A ridge of aromatic and aliphatic side chains surrounded by lysines and arginines poses a double problem: a binder has to cover the greasy surface while keeping its own polar groups compatible with a positively charged rim. Such is the site on this target, a DM2 domain-containing protein from flowering plants (Mesangiospermae). Every structure and effect described here comes from a prediction model's assessment of the interface, and none is measured.

Target sequence: MLSSGSIKPAQKERKPKKEREASDESPRKGKRQKGSTGFLAPLQLSDALMKFIGTGETELPRSDVVKRIWDYIKENNLQDPADKRNIICDEKLKELFEVDYFTGFTVSKLLTAHFIKMK

Starting binder, an 86-residue minibinder: QNQEEEEEETEEVLGMVEIQQMIARYMLEDMGLPELLRRVRRIARRYRRRIRRARSYRRKMSIIYRFYDVTEEVADREMRRRARRQ

A model of the two together, with the target as the first chain:
């Protein structure tokens, strides 16, 4: 609801306290369960994925990889403006996924070959 | 021994449900569709239950691939509805 601008100054726009509290609430204190839970378990990365990430890690959880890929997509404006579900690959993503474009819902399928399961 | 492997397989595939929900959140947030995101969350709950009940890794994988299809179908239907609305 958009009051007619006579609103008391909504100092709320400067209250990121919730977000700060949330980030403070997930501290690195002993919340670390075993790293073997589902999406938090680190997995060995393929050579191509290690090259894409470029920071030297050889293992990362699936969730971290997905977030980094999405951050990369947004930072480089790779979403199709006509349908933001579609991603148009630049050279780095083509090297990783070997396609010219994909829908975001298929990222999980594309990443399957890049996580190495130890037996 | 086999039970530990089955539990690990279950956790892995349940994690894939979580990952697909993250992807849906990233995309649908960009598109301003919070109701659709809630619907995906509700569907995910049902699919997690099916995954836990499946007896083999192959069956669990079949279920997760179906979940991927359903999330795309639900989003596509909503986009078609919005296009008809003007």
């Amino acid at each position: 609801m958009l009051s007619s601008g006579s609103i008391k100054p909504a100092q709320k726009e400067r209250k990121p306290k919730k977000e700060r509290e949330a980030s403070d609430e997930s501290p690195r204190k002993g919340k670390r369960q075993k790293g073997s839970t589902g999406f938090l378990a680190p997995l060995q990365l393929s050579d191509a994925l290690m090259k894409f990430i470029g920071t030297g890690e050889t293992e990362l959880p699936r969730s971290d990889v997905v977030k980094r890929i999405w951050d990369y997509i947004k930072e480089n404006n790779l979403q199709d403006p006509a349908d933001k579900r579609n991603i148009i690959c630049d050279e780095k993503l083509k090297e990783l996924f070997e396609v010219d474009y994909f829908t975001g819902f298929t990222v999980s399928k594309l990443l399957t070959a890049h996580f190495i399961k130890m037996k | 021994q086999n039970q530990e492997e089955e539990e690990e397989e279950t956790e892995e595939v349940l994690g894939m449900v979580e990952i697909q929900q993250m992807i849906a959140r990233y995309m649908l947030e960009d598109m301003g569709l919070p109701e659709l995101l809630r619907r995906v969350r509700r569907i995910a709950r049902r699919y997690r239950r099916r995954i836990r009940r499946a007896r083999s890794y192959r069956r669990k994988m079949s279920i997760i691939y179906r979940f991927y299809d359903v999330t795309e179908e639900v989003a596509d239907r909503e986009m078609r509805r919005r296009a008809r609305r003007q």

The binder lays its first helix along target residues F39, V66, W70 and V107, while its third helix meets the target's F105 and R85. Each variant is compared with the parent, the best design up to that point.

With the starting design as reference, predicted affinity following I23T is maintained. In the first helix, I23 rests against the target's V66, W70 and V107. The smaller, more polar threonine keeps W70 and touches F105 in place of the others. The parent stays.

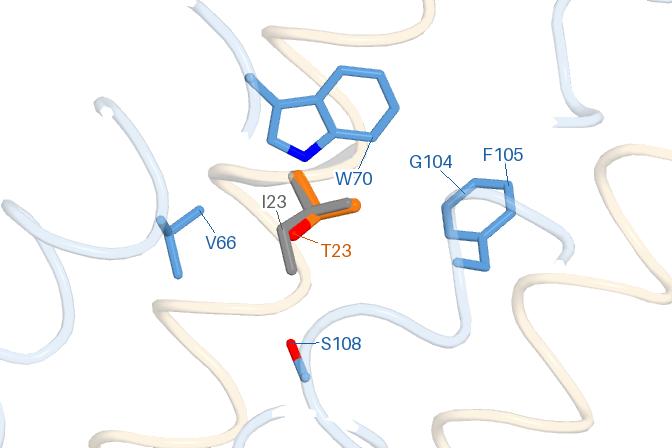
I23T near target V66, W70 and F105, with the old binder overlaid on the new pose, the old side chain gray, the new one orange and target residues blue. Only one of the repeated predictions is pictured each time, with dashes for its possible hydrogen bonds; only those that persist from model to model count as bonds in the text.

I23R+D30L is likely a wash. Arginine reaches target V66 and S108, while leucine, replacing a loosely engaged aspartate, meets K74 and bonds through its backbone to Q79. The binder shifts and its E12 loses salt bridges to target R62 and K117, so gains and losses may cancel.

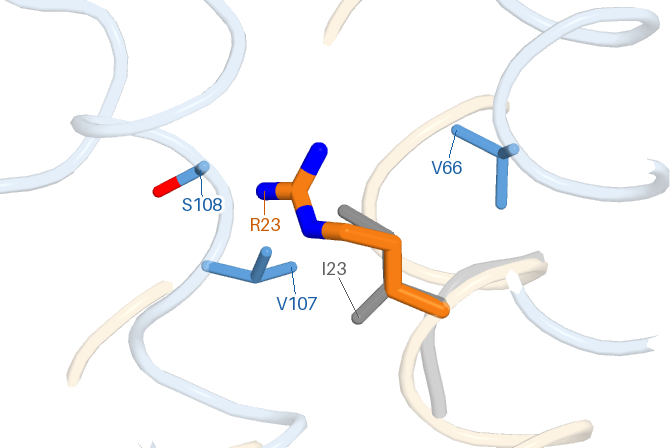
I23R beside target V66, V107 and S108, with the old binder overlaid.

As a result of I23V, modelled affinity holds. Valine is a carbon shorter than isoleucine and retains only target V107. In this parent, position 23 apparently tolerates a smaller side chain.

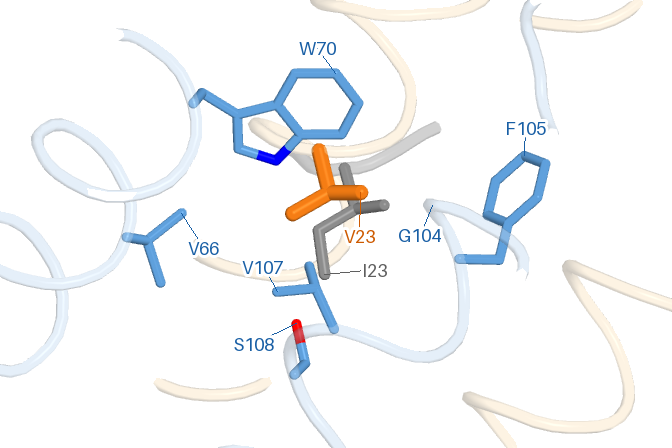
I23V among target V66, W70 and V107.

Computed affinity following E72G is unchanged. Glycine gives up nearly all of this third-helix position's contact with target F105, while binder Y65 picks up T112. The glutamate seems dispensable here, but removing it brings no advantage.

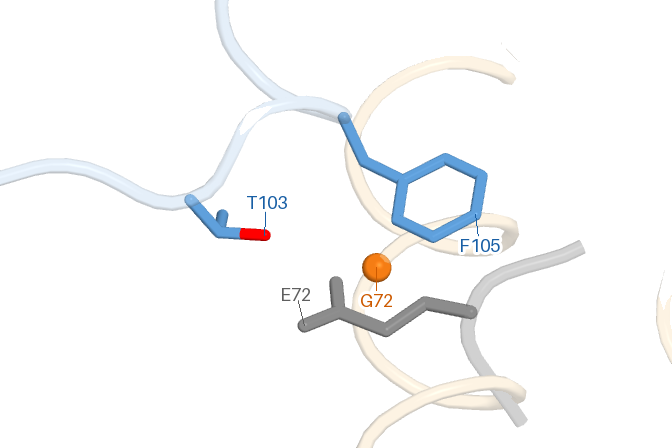
E72G next to target T103 and F105.

Y68R is likely an improvement. The third-helix tyrosine lies against target S108 and K109, whereas arginine only grazes K109. The binder resettles, bringing its M22 onto target V66 and K67 and its I23 onto S108. Removing the ring may let the first helix seat more closely. Y68R is carried forward.

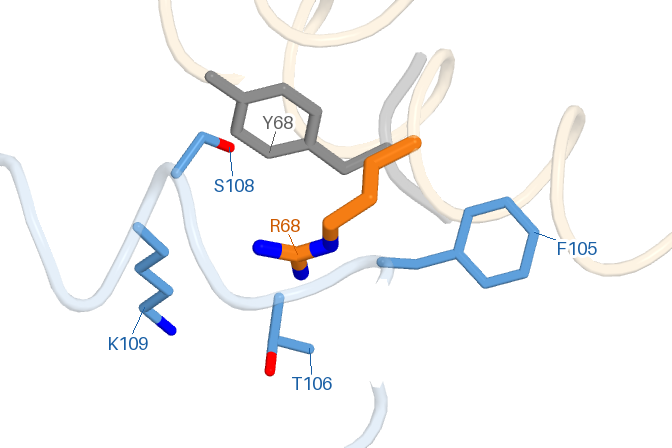
Y68R near target S108 and K109.

With E11Y+G15H, predicted affinity holds. Both new rings in the first helix reach target F39, and histidine also hydrogen-bonds to its backbone. Binder E18 and I19 lose F39, however, which suggests one set of partners simply replaces another.

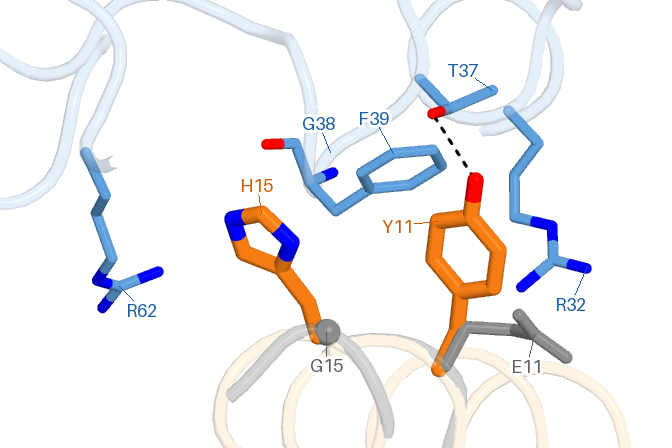
E11Y and G15H around target T37, F39 and R62, with the old binder overlaid.

Modelled affinity following E8Q+M27K falls sharply, and no reliable binding arrangement emerges. E8 has no lasting contact, but M27 nestles among target W70, R85, G104 and F105. Burying a lysine's charge there, beside an arginine, is the likelier culprit, although the mutations are not tested apart.

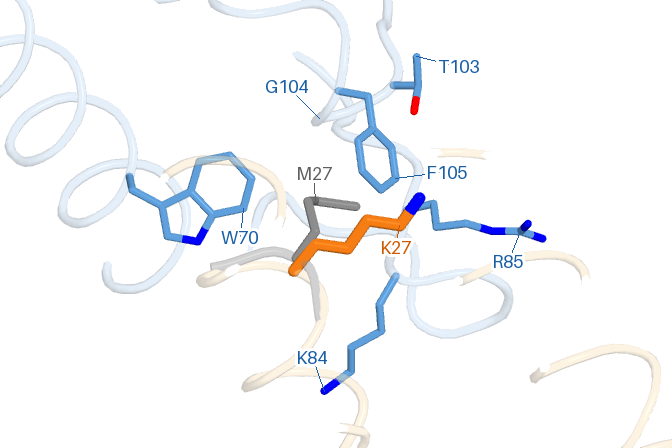
M27K laid onto the earlier pose, among target W70, R85, G104 and F105.

E11R+Y65A probably makes no difference. In the parent, E11 only brushes target K31 and Y65 has no stable partner. Neither replacement finds one, consistent with both positions lying outside the working interface.

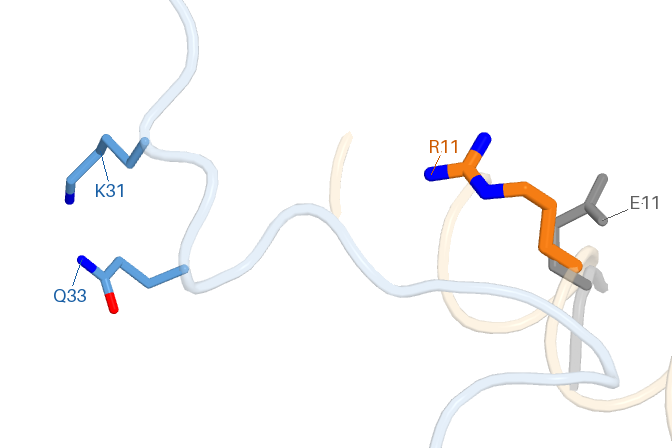
E11R near target K31 and Q33.

As a result of E11A+D76N, predicted affinity increases. Alanine drops the faint contact with target K31, and in the third helix, asparagine turns a salt bridge with target R85 into a neutral hydrogen bond. An amide is generally cheaper to strip of water than a carboxylate, but the contacts do not establish which mutation helps. Both enter the parent.

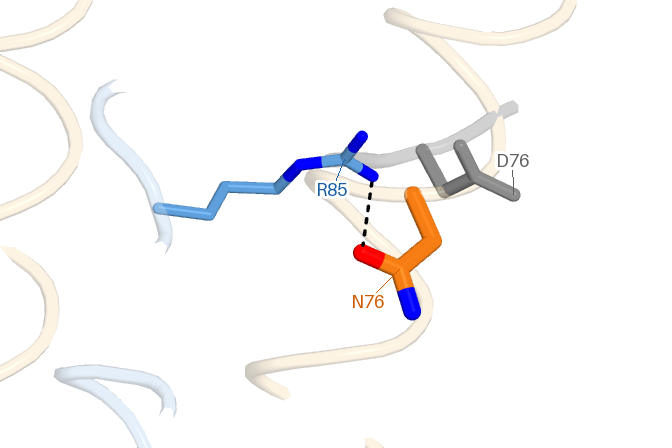
D76N facing target R85.

Relative to this new parent, computed affinity following E8L+I23M drops steeply. Position 8 remains away from the target. Methionine keeps target W70, F105, V107 and S108 but loses V66, and binder D30 lets go of W70 and its close fit against K74. The longer, unbranched chain may unsettle the helix, though the contact changes seem modest for such a fall.

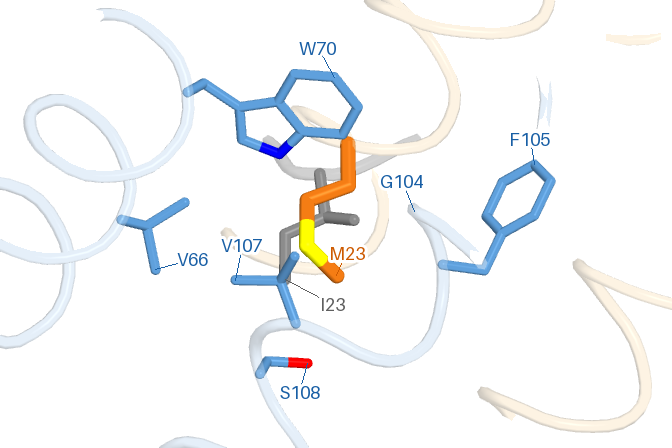
I23M among target V66, W70, F105 and V107.

E7G+M22L is likely a major setback, leaving the model unable to place the binder with confidence. M22 lies across target S63 and V66, where branched leucine may fit poorly. E7 has no steady contact, but glycine could weaken its helix, so either mutation may contribute.

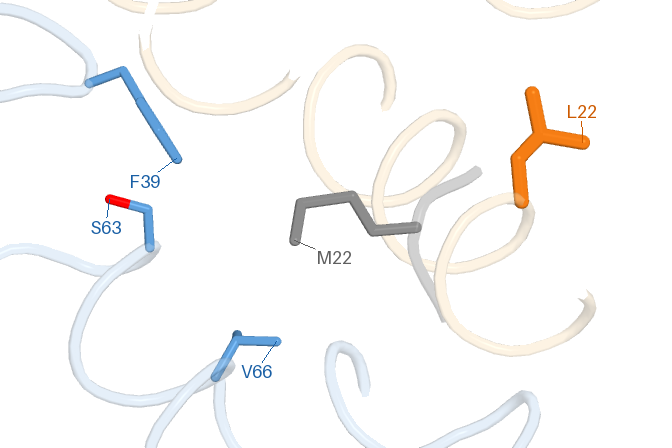
M22L near target F39, S63 and V66.

As a result of I19D+I23T, modelled affinity decreases. Aspartate forms a salt bridge with target R62 but abandons F39 and S63. Threonine keeps F105 and hydrogen-bonds to S108, losing V66, W70 and V107. Binder Q20 and R68 also lose their bonds to S108. The new polar links apparently cannot repay the lost nonpolar coverage.

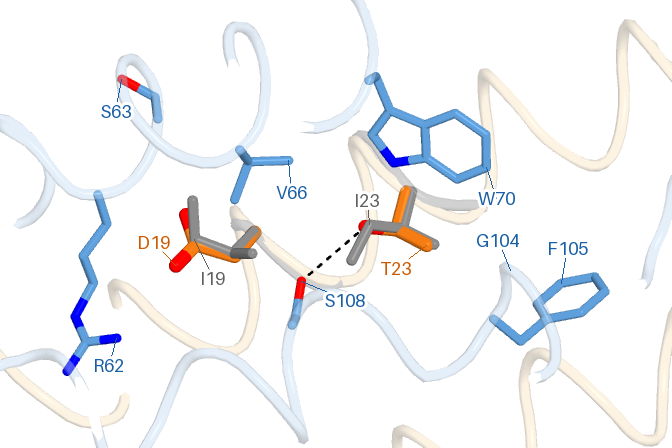
I19D and I23T near target R62, V66, F105 and S108, with the old binder overlaid.

Predicted affinity following Q20K+D30S is maintained. Lysine forfeits glutamine's hydrogen bonds to target S108 and the F105 backbone. Serine keeps a bond to target Q79 but loses the one to W70 and the salt bridge with K74. New contacts, from binder I19 to target L40 and binder M31 to target K84, may compensate. The parent is retained.

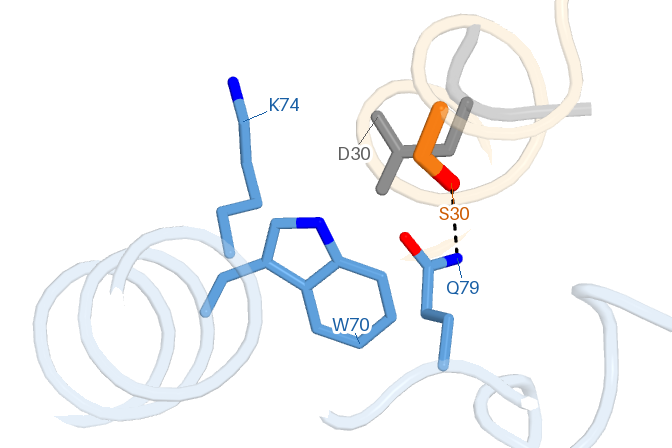
D30S beside target W70, K74 and Q79.

I23T+Y26H is likely a setback. Threonine holds only target F105, and histidine keeps W70 but loses the tyrosine's reach to V66 and K67. I23T alone is tolerated in the starting design, so the cost may come from histidine, from shrinking two neighbors together, or from the changed parent.

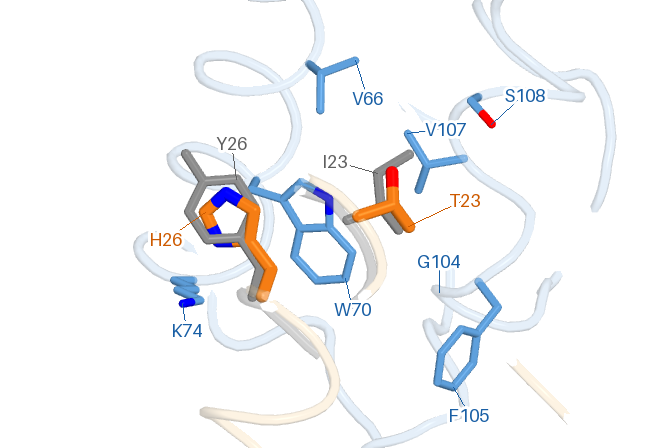
I23T and Y26H around target V66, W70 and F105.

With Y26F+R68Y, computed affinity decreases greatly. Phenylalanine, lacking the hydroxyl, retains only target W70. The restored tyrosine lies on target S108 and K109 without the hydrogen bond that arginine now makes to S108, and binder I23 loses F105 and S108. This agrees with the earlier preference for arginine, though Y26F may share the blame.

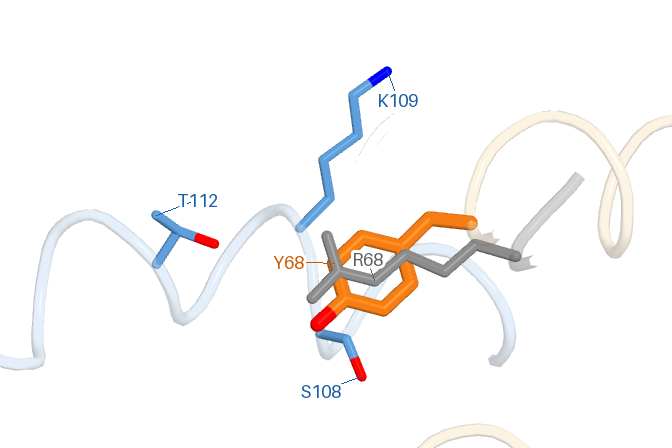
R68Y near target S108, K109 and T112.

Modelled affinity following T71Y falls sharply. Both residues touch target F105 from the third helix, so the contacts do not explain the loss. One possibility is that a large ring crowds the space that F105 occupies between the binder's helices.

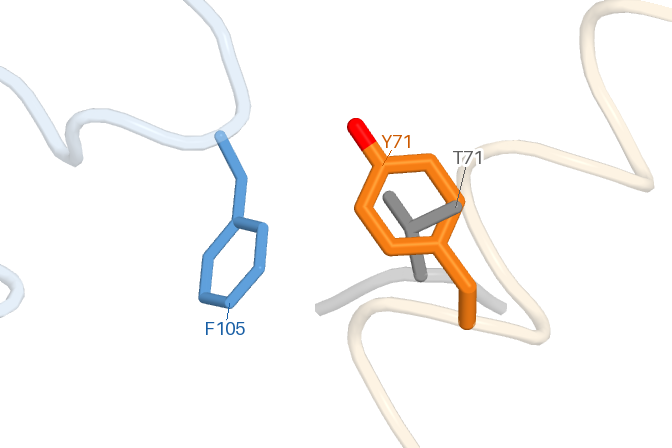
T71Y against target F105.

M16L+D30S is likely an improvement. M16 has no stable contact in this parent, whereas leucine settles against target R62, whose long stem offers nonpolar surface. Serine rests on target W70 and keeps the Q79 hydrogen bond, giving up the K74 salt bridge. D30S brings no gain alongside Q20K, which hints at a role for leucine without isolating it. Both mutations are carried forward.

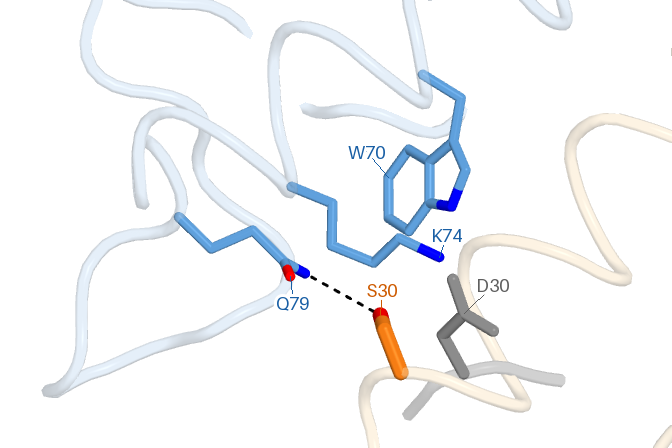
D30S with target W70, K74 and Q79.

As a result of E4L+E72K, predicted affinity holds. Position 4 stays clear of the target. Lysine still lies against target T103 and F105, though the T103 hydrogen bond disappears and the binder shifts. As with glycine earlier, the acid at position 72 appears optional.

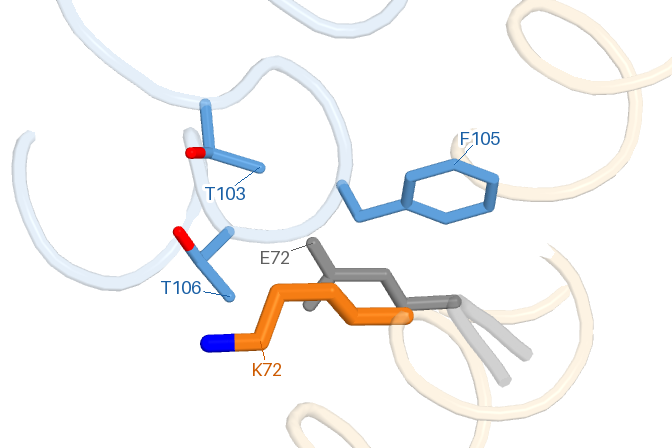
E72K near target T103, F105 and T106.

The best design overall is therefore the parent completed by M16L+D30S, which also carries Y68R, E11A and D76N. Its predicted affinity is far better than that of the starting binder, and its interface is modelled with confidence.

Final binder: QNQEEEEEETAEVLGLVEIQQMIARYMLESMGLPELLRRVRRIARRYRRRIRRARSYRRKMSIIYRFRDVTEEVANREMRRRARRQ

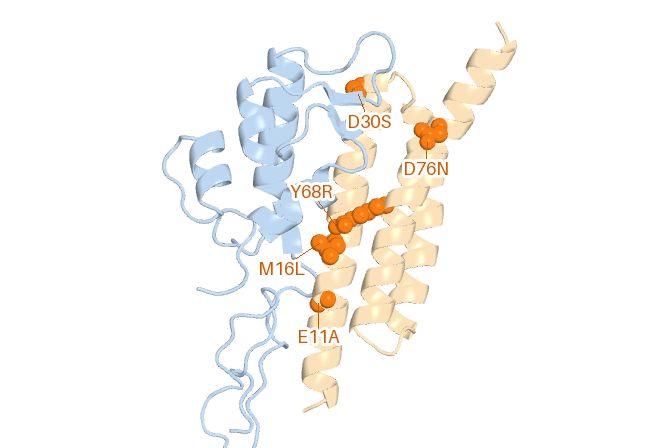
The final complex, with the target pale blue, the binder pale orange and side chains that differ from the start as orange spheres.

The predictions favor a continuous, largely nonpolar stripe along the binder's first helix: L16 against target R62, I19 on F39, M22 across S63 and V66, I23 between V66 and F105, Y26 on W70, and M27 between W70 and F105. Target F105 is further enclosed by binder A24, L28, T71 and A75, and the compact threonine at 71 is strongly preferred to tyrosine. Around this core, the favored design uses hydrogen bonds, from binder Q20 and R68 to target S108, S30 to Q79, and N76 to R85. The basic rim does not appear to require acids at binder positions 30, 72 or 76, and positions 4, 11, 65 and 72 look permissive.

The model argues against an aromatic ring at binder position 68 or 71. With the caution due to paired mutations, it also disfavors charge at 19 or 27, leucine at 22, methionine at 23 and replacing the tyrosine at 26.